Student: The target is L-2-amino-thiazoline-4-carboxylic acid hydrolase from Streptomyces, and its sequence, possibly one domain of it, is: MTDSHTQPEMSAEAKAEMWKAMYFRAQAGMERYMVSHYGYGAIDEWIDFSAEATAKQSDRYKTEGALPFTQNLSRILGDCWGSDVTVREASVEESRVDIDNCGILSYRQGAAKLGIELTFDDPCREYCTKLQSSIAAKQDLSATFELKPGGCSWCFTRNAESPSEAS
The starting binder, a 70-residue minibinder, is: MRKFFGDNDPYLKAFMKKYAELMQKFLNSDPDSEEAFDLFEKMQDLQNYLEENPGGDADELKDFIKELDR

Tutor: Everything here, structures and changes in binding alike, is computed; none of it has been measured.

Student: The first mutant is K17R. Lys17 sits in the binder's helix 1 and lies against the target's Phe49. What does arginine do there?

Tutor: It is expected to bind about as well as the incumbent, the starting design, which stays. Arg17 still rests on Phe49, and the binder's Lys13 gains a salt bridge with the target's Glu45. The likely reason is that one long, positively charged side chain replaces another.

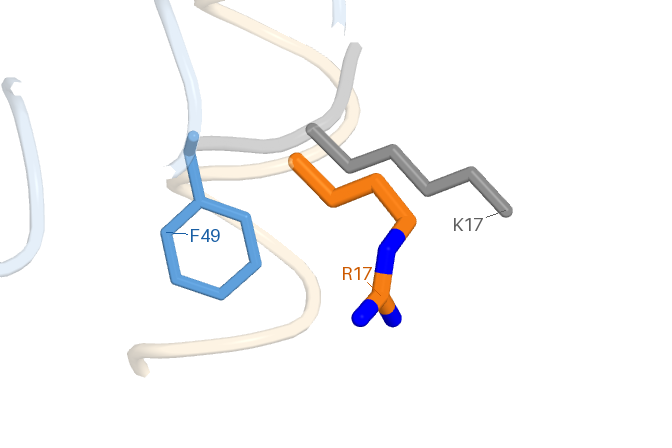
K17R, with the old side chain in gray, the new one in orange and the target's Phe49 in blue. In every panel, a dashed line is a polar contact in that particular model; the text follows the consensus of the predictions, so the two can differ.

Student: Next is L27F, also in helix 1. The binder's Leu27 packs against the target's Tyr23.

Tutor: This mutant is expected to be a much weaker binder, so Leu27 stays. The model cannot place the complex reliably, which leaves no new contacts to read. Perhaps the larger, flat ring of phenylalanine does not fit where leucine does.

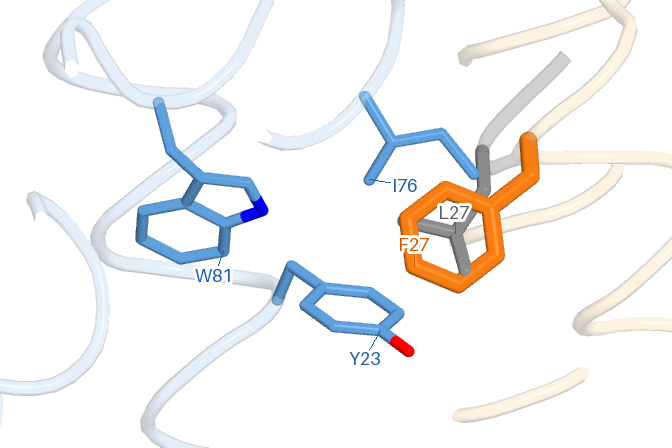
L27F beside the target's Tyr23, Ile76 and Trp81.

Student: Then Y19K. Tyr19, in helix 1, stacks against the target's Trp46.

Tutor: A weaker binder is expected, and the incumbent stands. Again no dependable arrangement emerges. A plausible reason is that lysine gives up an aromatic ring beside Trp46 and brings a charge instead.

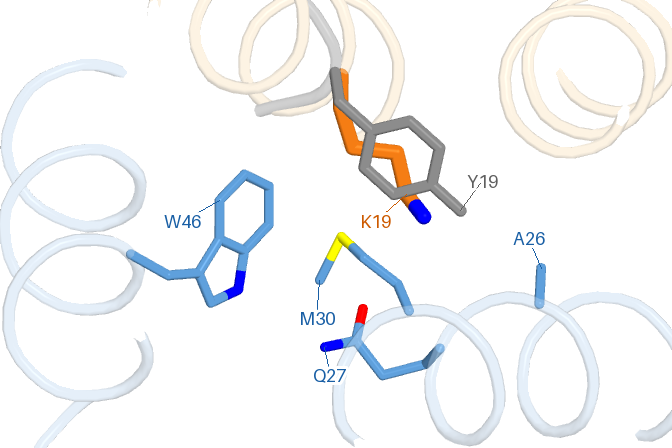
Y19K near the target's Ala26, Gln27, Met30 and Trp46.

Student: Now helix 2, with L50W. Leu50 touches the target's Tyr33.

Tutor: The mutant is expected to be a far weaker binder, and leucine is kept. The predicted pose is too uncertain to interpret. Tryptophan is much larger than leucine, so crowding is a reasonable guess.

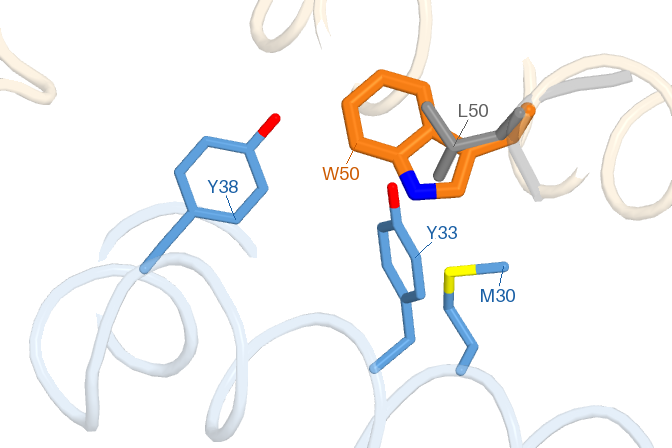
L50W, laid onto the earlier design's pose, with the target's Met30, Tyr33 and Tyr38.

Student: Back in helix 1, the replacement is M16F. Met16 reaches five target residues: Met34, Ala42, Glu45, Trp46 and Phe49.

Tutor: It is expected to be a weaker binder, so methionine remains. No trustworthy pose comes with it. One inference is that a stiff ring suits this crowded spot less well than methionine's slim, flexible chain.

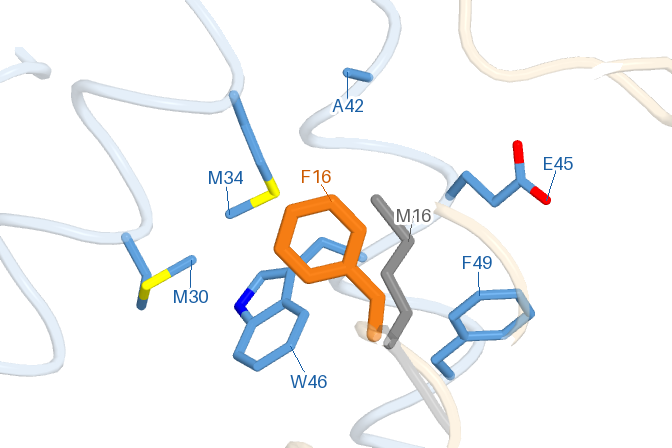
M16F among the target's Met30, Met34, Ala42, Glu45, Trp46 and Phe49.

Student: Four replacements come together in D7H/M16S/Q47I/E51L. Asp7, in a loop, sits near Glu45, a like charge. Met16 has the five contacts just named. In helix 2, Gln47 packs on the target's Met30, and Glu51 only grazes Tyr33.

Tutor: Together they are expected to make a much weaker binder, and none is carried forward. The interface cannot be modelled with confidence. Serine is probably too short to replace methionine's broad contact, but the other three changes may share the blame.

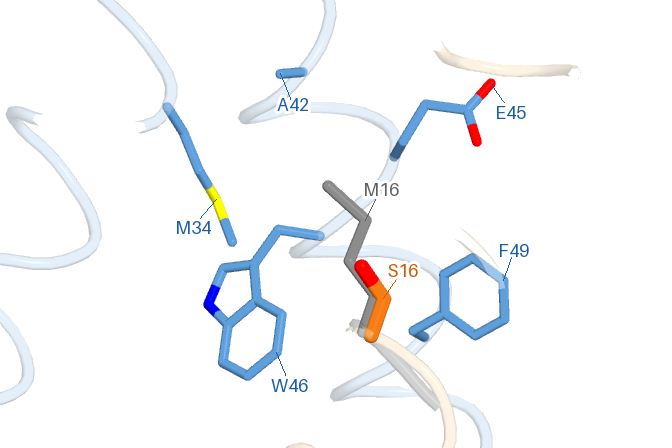
M16S, laid onto the earlier design's pose, with the target's Met34, Ala42, Glu45, Trp46 and Phe49.

Student: The next mutant is D7P/M16Q/M23Q/D69N. Asp7 and Met16 are as before. Met23, in helix 1, packs on the target's Tyr23 and Trp46, while Asp69, in helix 3, has no steady contact with the target.

Tutor: This one is expected to be a much stronger binder, and all four replacements enter the new incumbent. Pro7 packs on the target's Gly41 and Ala42. Gln16 keeps Met34, Glu45 and Trp46 as well as Phe49, and its side chain hydrogen-bonds to the backbone of Ala42. Gln23 stays on Tyr23 and Trp46 and adds hydrogen bonds to Tyr23 and Gln27. Asn69 still touches nothing steadily. Elsewhere, Lys13 pairs with Glu45, though Phe15 loses Met34 and Pro31 loses Trp19. The gain may come from the added polar contacts and the removal of a like charge near Glu45, but the four are not separated.

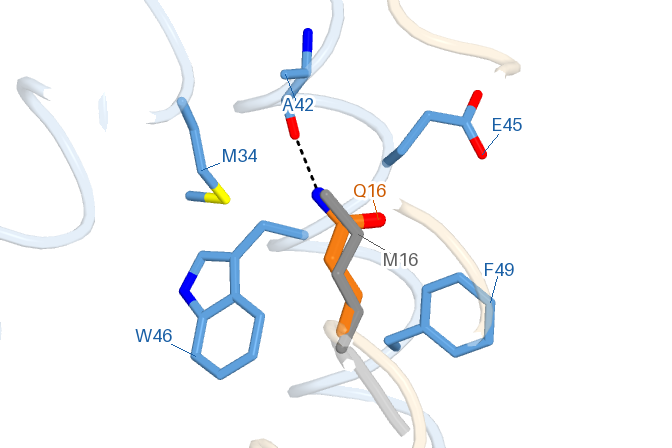
M16Q with the target's Met34, Ala42, Glu45, Trp46 and Phe49.

Student: From that incumbent comes P54T. Pro54, in the loop after helix 2, only skims the target's Tyr33 and His37.

Tutor: It is expected to be a stronger binder, and this single replacement becomes part of the incumbent. Thr54 packs on both residues and hydrogen-bonds to Tyr33. Leu27 also gains Trp19, while Phe37 and Phe40 lose it. Threonine's hydroxyl, which proline lacks, is the probable source of the benefit.

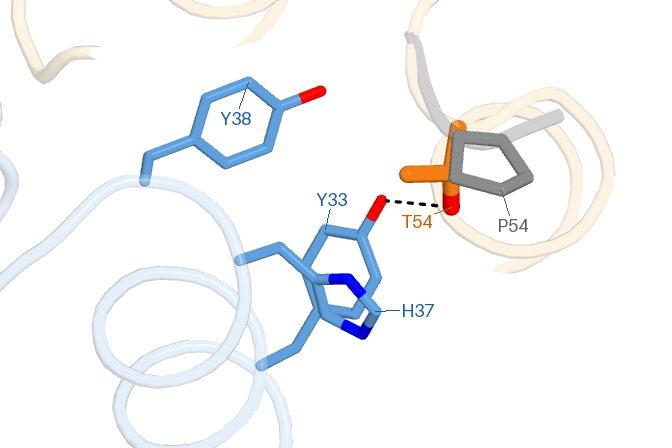
P54T beside the target's Tyr33, His37 and Tyr38.

Student: Then F4Y/D9Q/Q24R/L27Q. In the loop before helix 1, Phe4 packs on the target's His37, Tyr38 and Gly39, and Asp9 on Tyr38. In helix 1, Gln24 packs on Ala53, Thr54 and Gln57, with a hydrogen bond to Thr54. Leu27 packs on Trp19, Tyr23 and Ile76, and its backbone hydrogen-bonds to Arg75.

Tutor: The combination is expected to be a far weaker binder, so all four original residues stay. No settled pose is available. Polar glutamine is likely a poor substitute for leucine among Trp19, Tyr23 and Ile76, though the group does not show which change matters most.

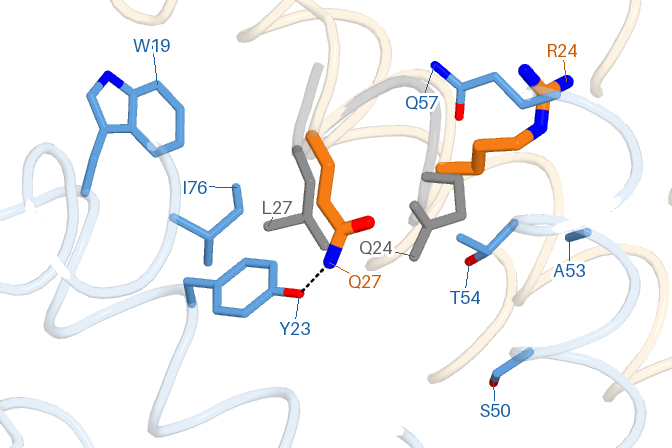
Q24R and L27Q near the target's Trp19, Tyr23, Ser50, Ala53, Thr54, Gln57 and Ile76.

Student: Position 16 returns alone, as Q16W. Gln16 currently packs on the target's Met34, Glu45, Trp46 and Phe49 and hydrogen-bonds to the backbone of Ala42.

Tutor: A much weaker binder is expected, and glutamine is retained. The model offers no reliable placement. Tryptophan's bulk is the likely problem, in keeping with the smaller aromatic ring tried here earlier.

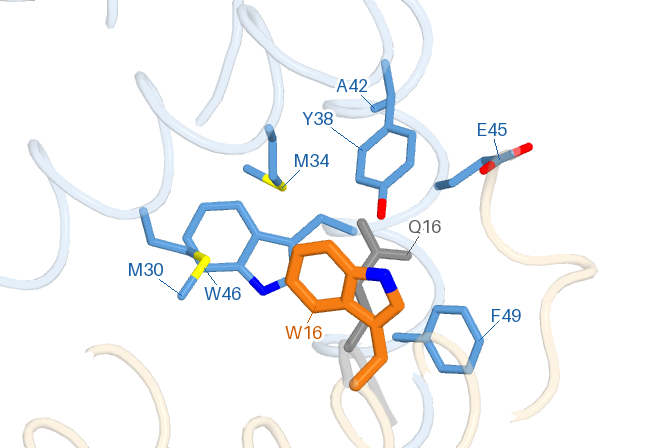
Q16W with the target's Met30, Met34, Tyr38, Ala42, Glu45, Trp46 and Phe49.

Student: The next set is F4I/Q24A/D32F/G55Y. Phe4 and Gln24 have the contacts already described. Asp32, in the loop between helices 1 and 2, forms a salt bridge with the target's Lys15, and Gly55, beside Thr54, scarcely meets Tyr38.

Tutor: It is expected to be a stronger binder, and all four replacements are carried forward. Phe32 packs on Lys15, Met18 and Trp19. Tyr55 packs on His37 and Tyr38; its side chain hydrogen-bonds to the backbone of His37, and its own backbone to Tyr38. Ala24 keeps Ala53 and Gln57 but loses the bond to Thr54, and Ile4 has no steady contact. New aromatic surface at 32 and 55 probably outweighs those losses, but no single change can be credited.

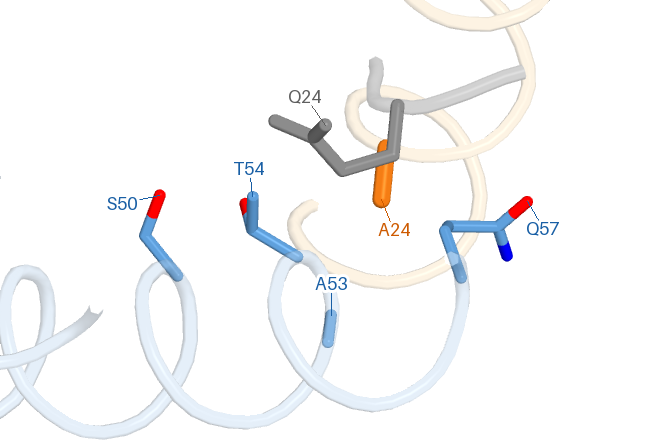
Q24A with the target's Ser50, Ala53, Thr54 and Gln57.

Student: In helix 2, Q47L comes alone. Gln47 packs on the target's Met30.

Tutor: This mutant is expected to be a weaker binder, so glutamine stays. Leu47 still packs on Met30, but three contacts disappear elsewhere: Phe15 with Met34, Leu27 with Trp81, and Phe32 with Met18. The contacts at position 47 itself do not explain the drop.

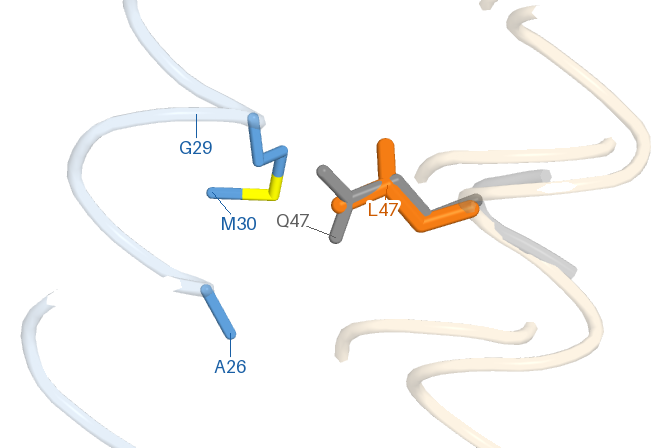
Q47L near the target's Ala26, Gly29 and Met30.

Student: Now Q23D/F32Q/T54V/Y55H. Gln23 hydrogen-bonds to the target's Tyr23, Gln27 and Ser50 and packs on Tyr23 and Trp46. Phe32, Thr54 and Tyr55 hold the contacts given earlier.

Tutor: Little change is expected, and the incumbent stays. Asp23 keeps the hydrogen bonds to Tyr23 and Gln27 but loses Ser50 and Trp46. Gln32 retains only Lys15. Val54 packs on His37, with its backbone bonded to Tyr33, and His55 hydrogen-bonds to Tyr38. Gln47 also gains a hydrogen bond to the backbone of Ala26. Surviving polar contacts may soften the losses, but the contacts do not fully explain the near tie.

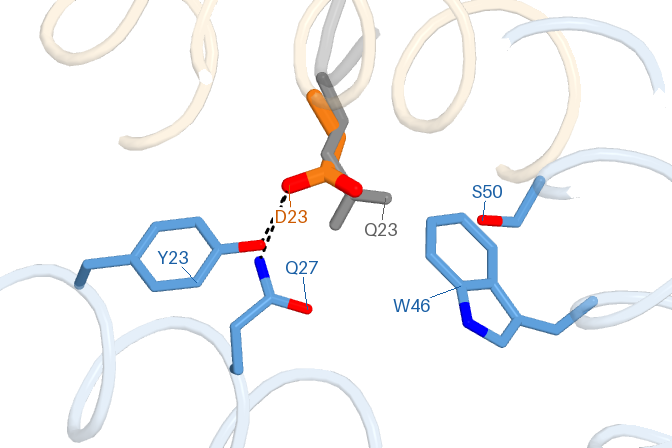
Q23D with the target's Tyr23, Gln27, Trp46 and Ser50.

Student: L12F/Y19M/Q23V/F40E spans two helices. In helix 1, Leu12 packs on the target's Met34 and Tyr38; Tyr19 packs on Met30 and Trp46 and hydrogen-bonds to Gln27; Gln23 is as just described. In helix 2, Phe40 packs on Met22 and Ala26.

Tutor: The mutant is expected to be a far weaker binder, and nothing is kept. The whole pose shifts. Phe12 holds only Tyr38, Met19 loses its hydrogen bond, Val23 hardly meets Tyr23 or Gln27, and Glu40 keeps only Met22. Losing side chains that can hydrogen-bond at 19 and 23 probably contributes, but the shares cannot be divided.

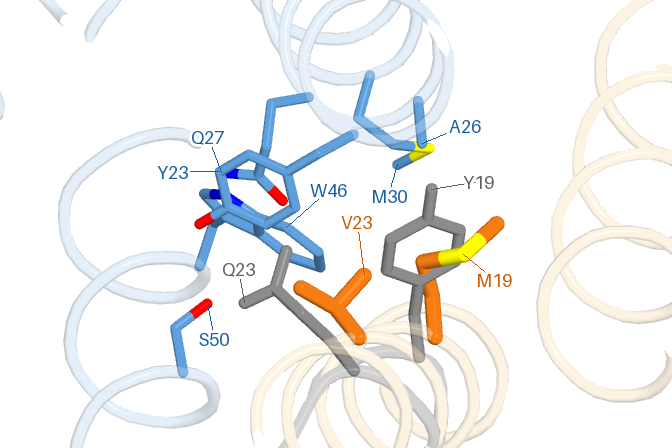
Q23V and Y19M near the target's Tyr23, Ala26, Gln27, Met30, Trp46 and Ser50.

Student: Then A20L/E21K/L27N/E51D. In helix 1, Ala20 packs on the target's Trp46 and Phe49, Glu21 just brushes Ala53, and Leu27 packs on Tyr23 and Trp81, with its backbone bonded to Arg75. In helix 2, Glu51 packs on Tyr33 and hydrogen-bonds to it through its backbone.

Tutor: A much weaker binder is expected, and the incumbent remains. No pose is firm enough to describe. Asparagine is shorter and more polar than leucine, a likely handicap beside Tyr23 and Trp81, though it is only one of four changes.

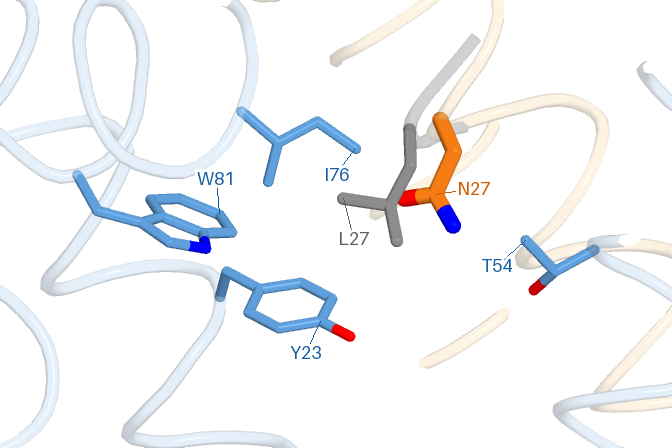
L27N, laid onto the earlier design's pose, with the target's Tyr23, Thr54, Ile76 and Trp81.

Student: The next mutant is L12I/Q23E/Q44L/Y55A. Leu12, Gln23 and Tyr55 have the contacts above, while Gln44, in helix 2, comes only marginally close to the target's Ala26.

Tutor: It is expected to be a far weaker binder, and all four replacements are dropped. The predicted complex is again unreliable. Alanine at 55 removes both the ring and the side chain's hydrogen bond, a plausible part of the cost that this group cannot isolate.

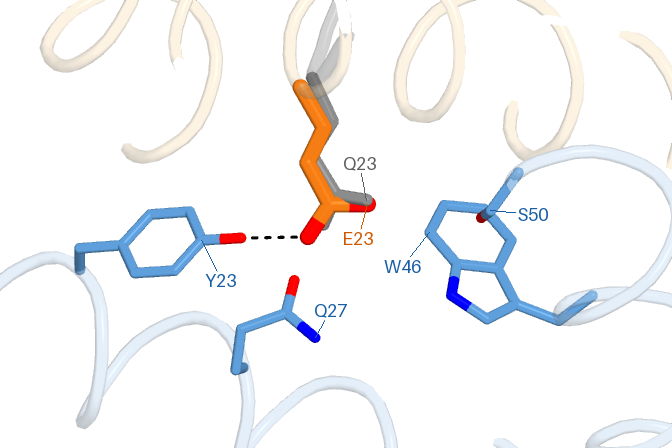
Q23E with the target's Tyr23, Gln27, Trp46 and Ser50.

Student: Now L12S/E21I/A24K/Q47K. Leu12 packs on the target's Met34 and Tyr38, Glu21 barely reaches Ala53, Ala24 packs on Ala53 and Gln57, and Gln47 on Met30.

Tutor: The set is expected to be a much weaker binder, so the incumbent holds. Its arrangement on the target is unresolved. Small, polar serine probably cannot replace leucine's greasy contact, but the two new lysines may also hurt.

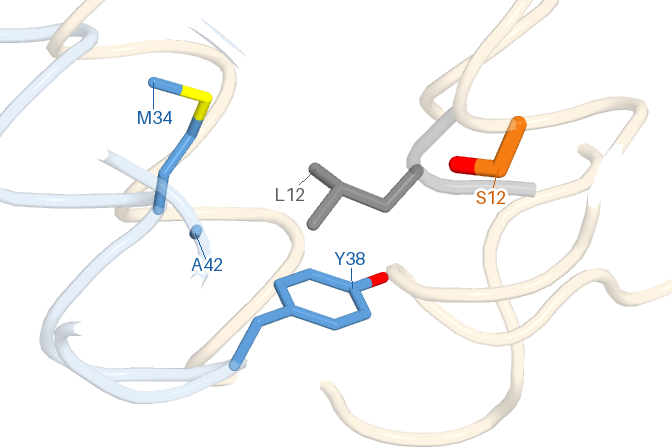
L12S, laid onto the earlier design's pose, with the target's Met34, Tyr38 and Ala42.

Student: K13Q is a single replacement in helix 1. Lys13 forms a salt bridge with the target's Glu45 and packs on Phe49.

Tutor: It is expected to be neither clearly stronger nor clearly weaker, and lysine stays. Gln13 still packs on Phe49, but being neutral it cannot form the salt bridge. That pairing therefore seems to add little here.

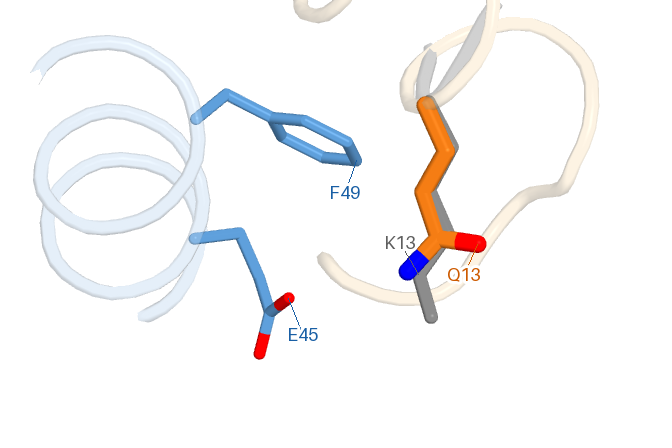
K13Q beside the target's Glu45 and Phe49.

Student: Which design stands as the overall best?

Tutor: It is the F4I/Q24A/D32F/G55Y mutant, which also carries D7P, M16Q, M23Q, D69N and P54T. It is predicted to be a much stronger binder than the start. Its sequence is: MRKIFGPNDPYLKAFQKKYAELQAKFLNSDPFSEEAFDLFEKMQDLQNYLEENTYGDADELKDFIKELNR

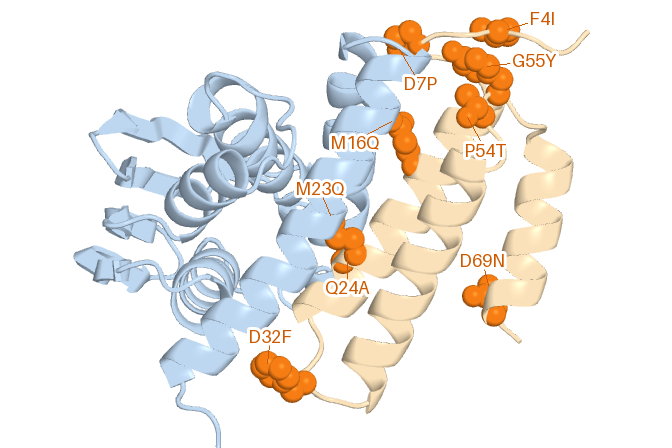
The whole final complex, with the target in pale blue, the binder in pale orange and the side chains changed from the start as orange spheres.

Student: What does this target want from a binder?

Tutor: The predictions favor a helix 1 that fits closely against the target's aromatic residues. Leu27 should stay: phenylalanine alone is predicted to be costly, and the sets with glutamine or asparagine also do badly. Leu12 looks similar, though its replacements were tried only in groups. Position 19 favors tyrosine, and lysine alone is unfavorable. Position 16 wants a slim, flexible chain, with glutamine now in place; phenylalanine and tryptophan are each predicted to weaken binding. At 23, a side chain that hydrogen-bonds to Tyr23 and Gln27 looks useful, but the evidence comes from groups. Small Ala24 is acceptable, while the sets placing arginine or lysine there fare poorly.

In helix 2, the predictions favor keeping Leu50 rather than tryptophan, and Gln47 rather than leucine. In the loops, Thr54 is favored over proline beside Tyr33 and His37. Phe32 and Tyr55 arrive in a favorable set, yet a set with glutamine and histidine there comes out about even, so neither looks indispensable. Charge at the rim matters less than it may seem: Lys13 can become glutamine, and Lys17 arginine, with little predicted change. What to avoid is extra bulk at 16, 27 and 50, and the loss of tyrosine at 19.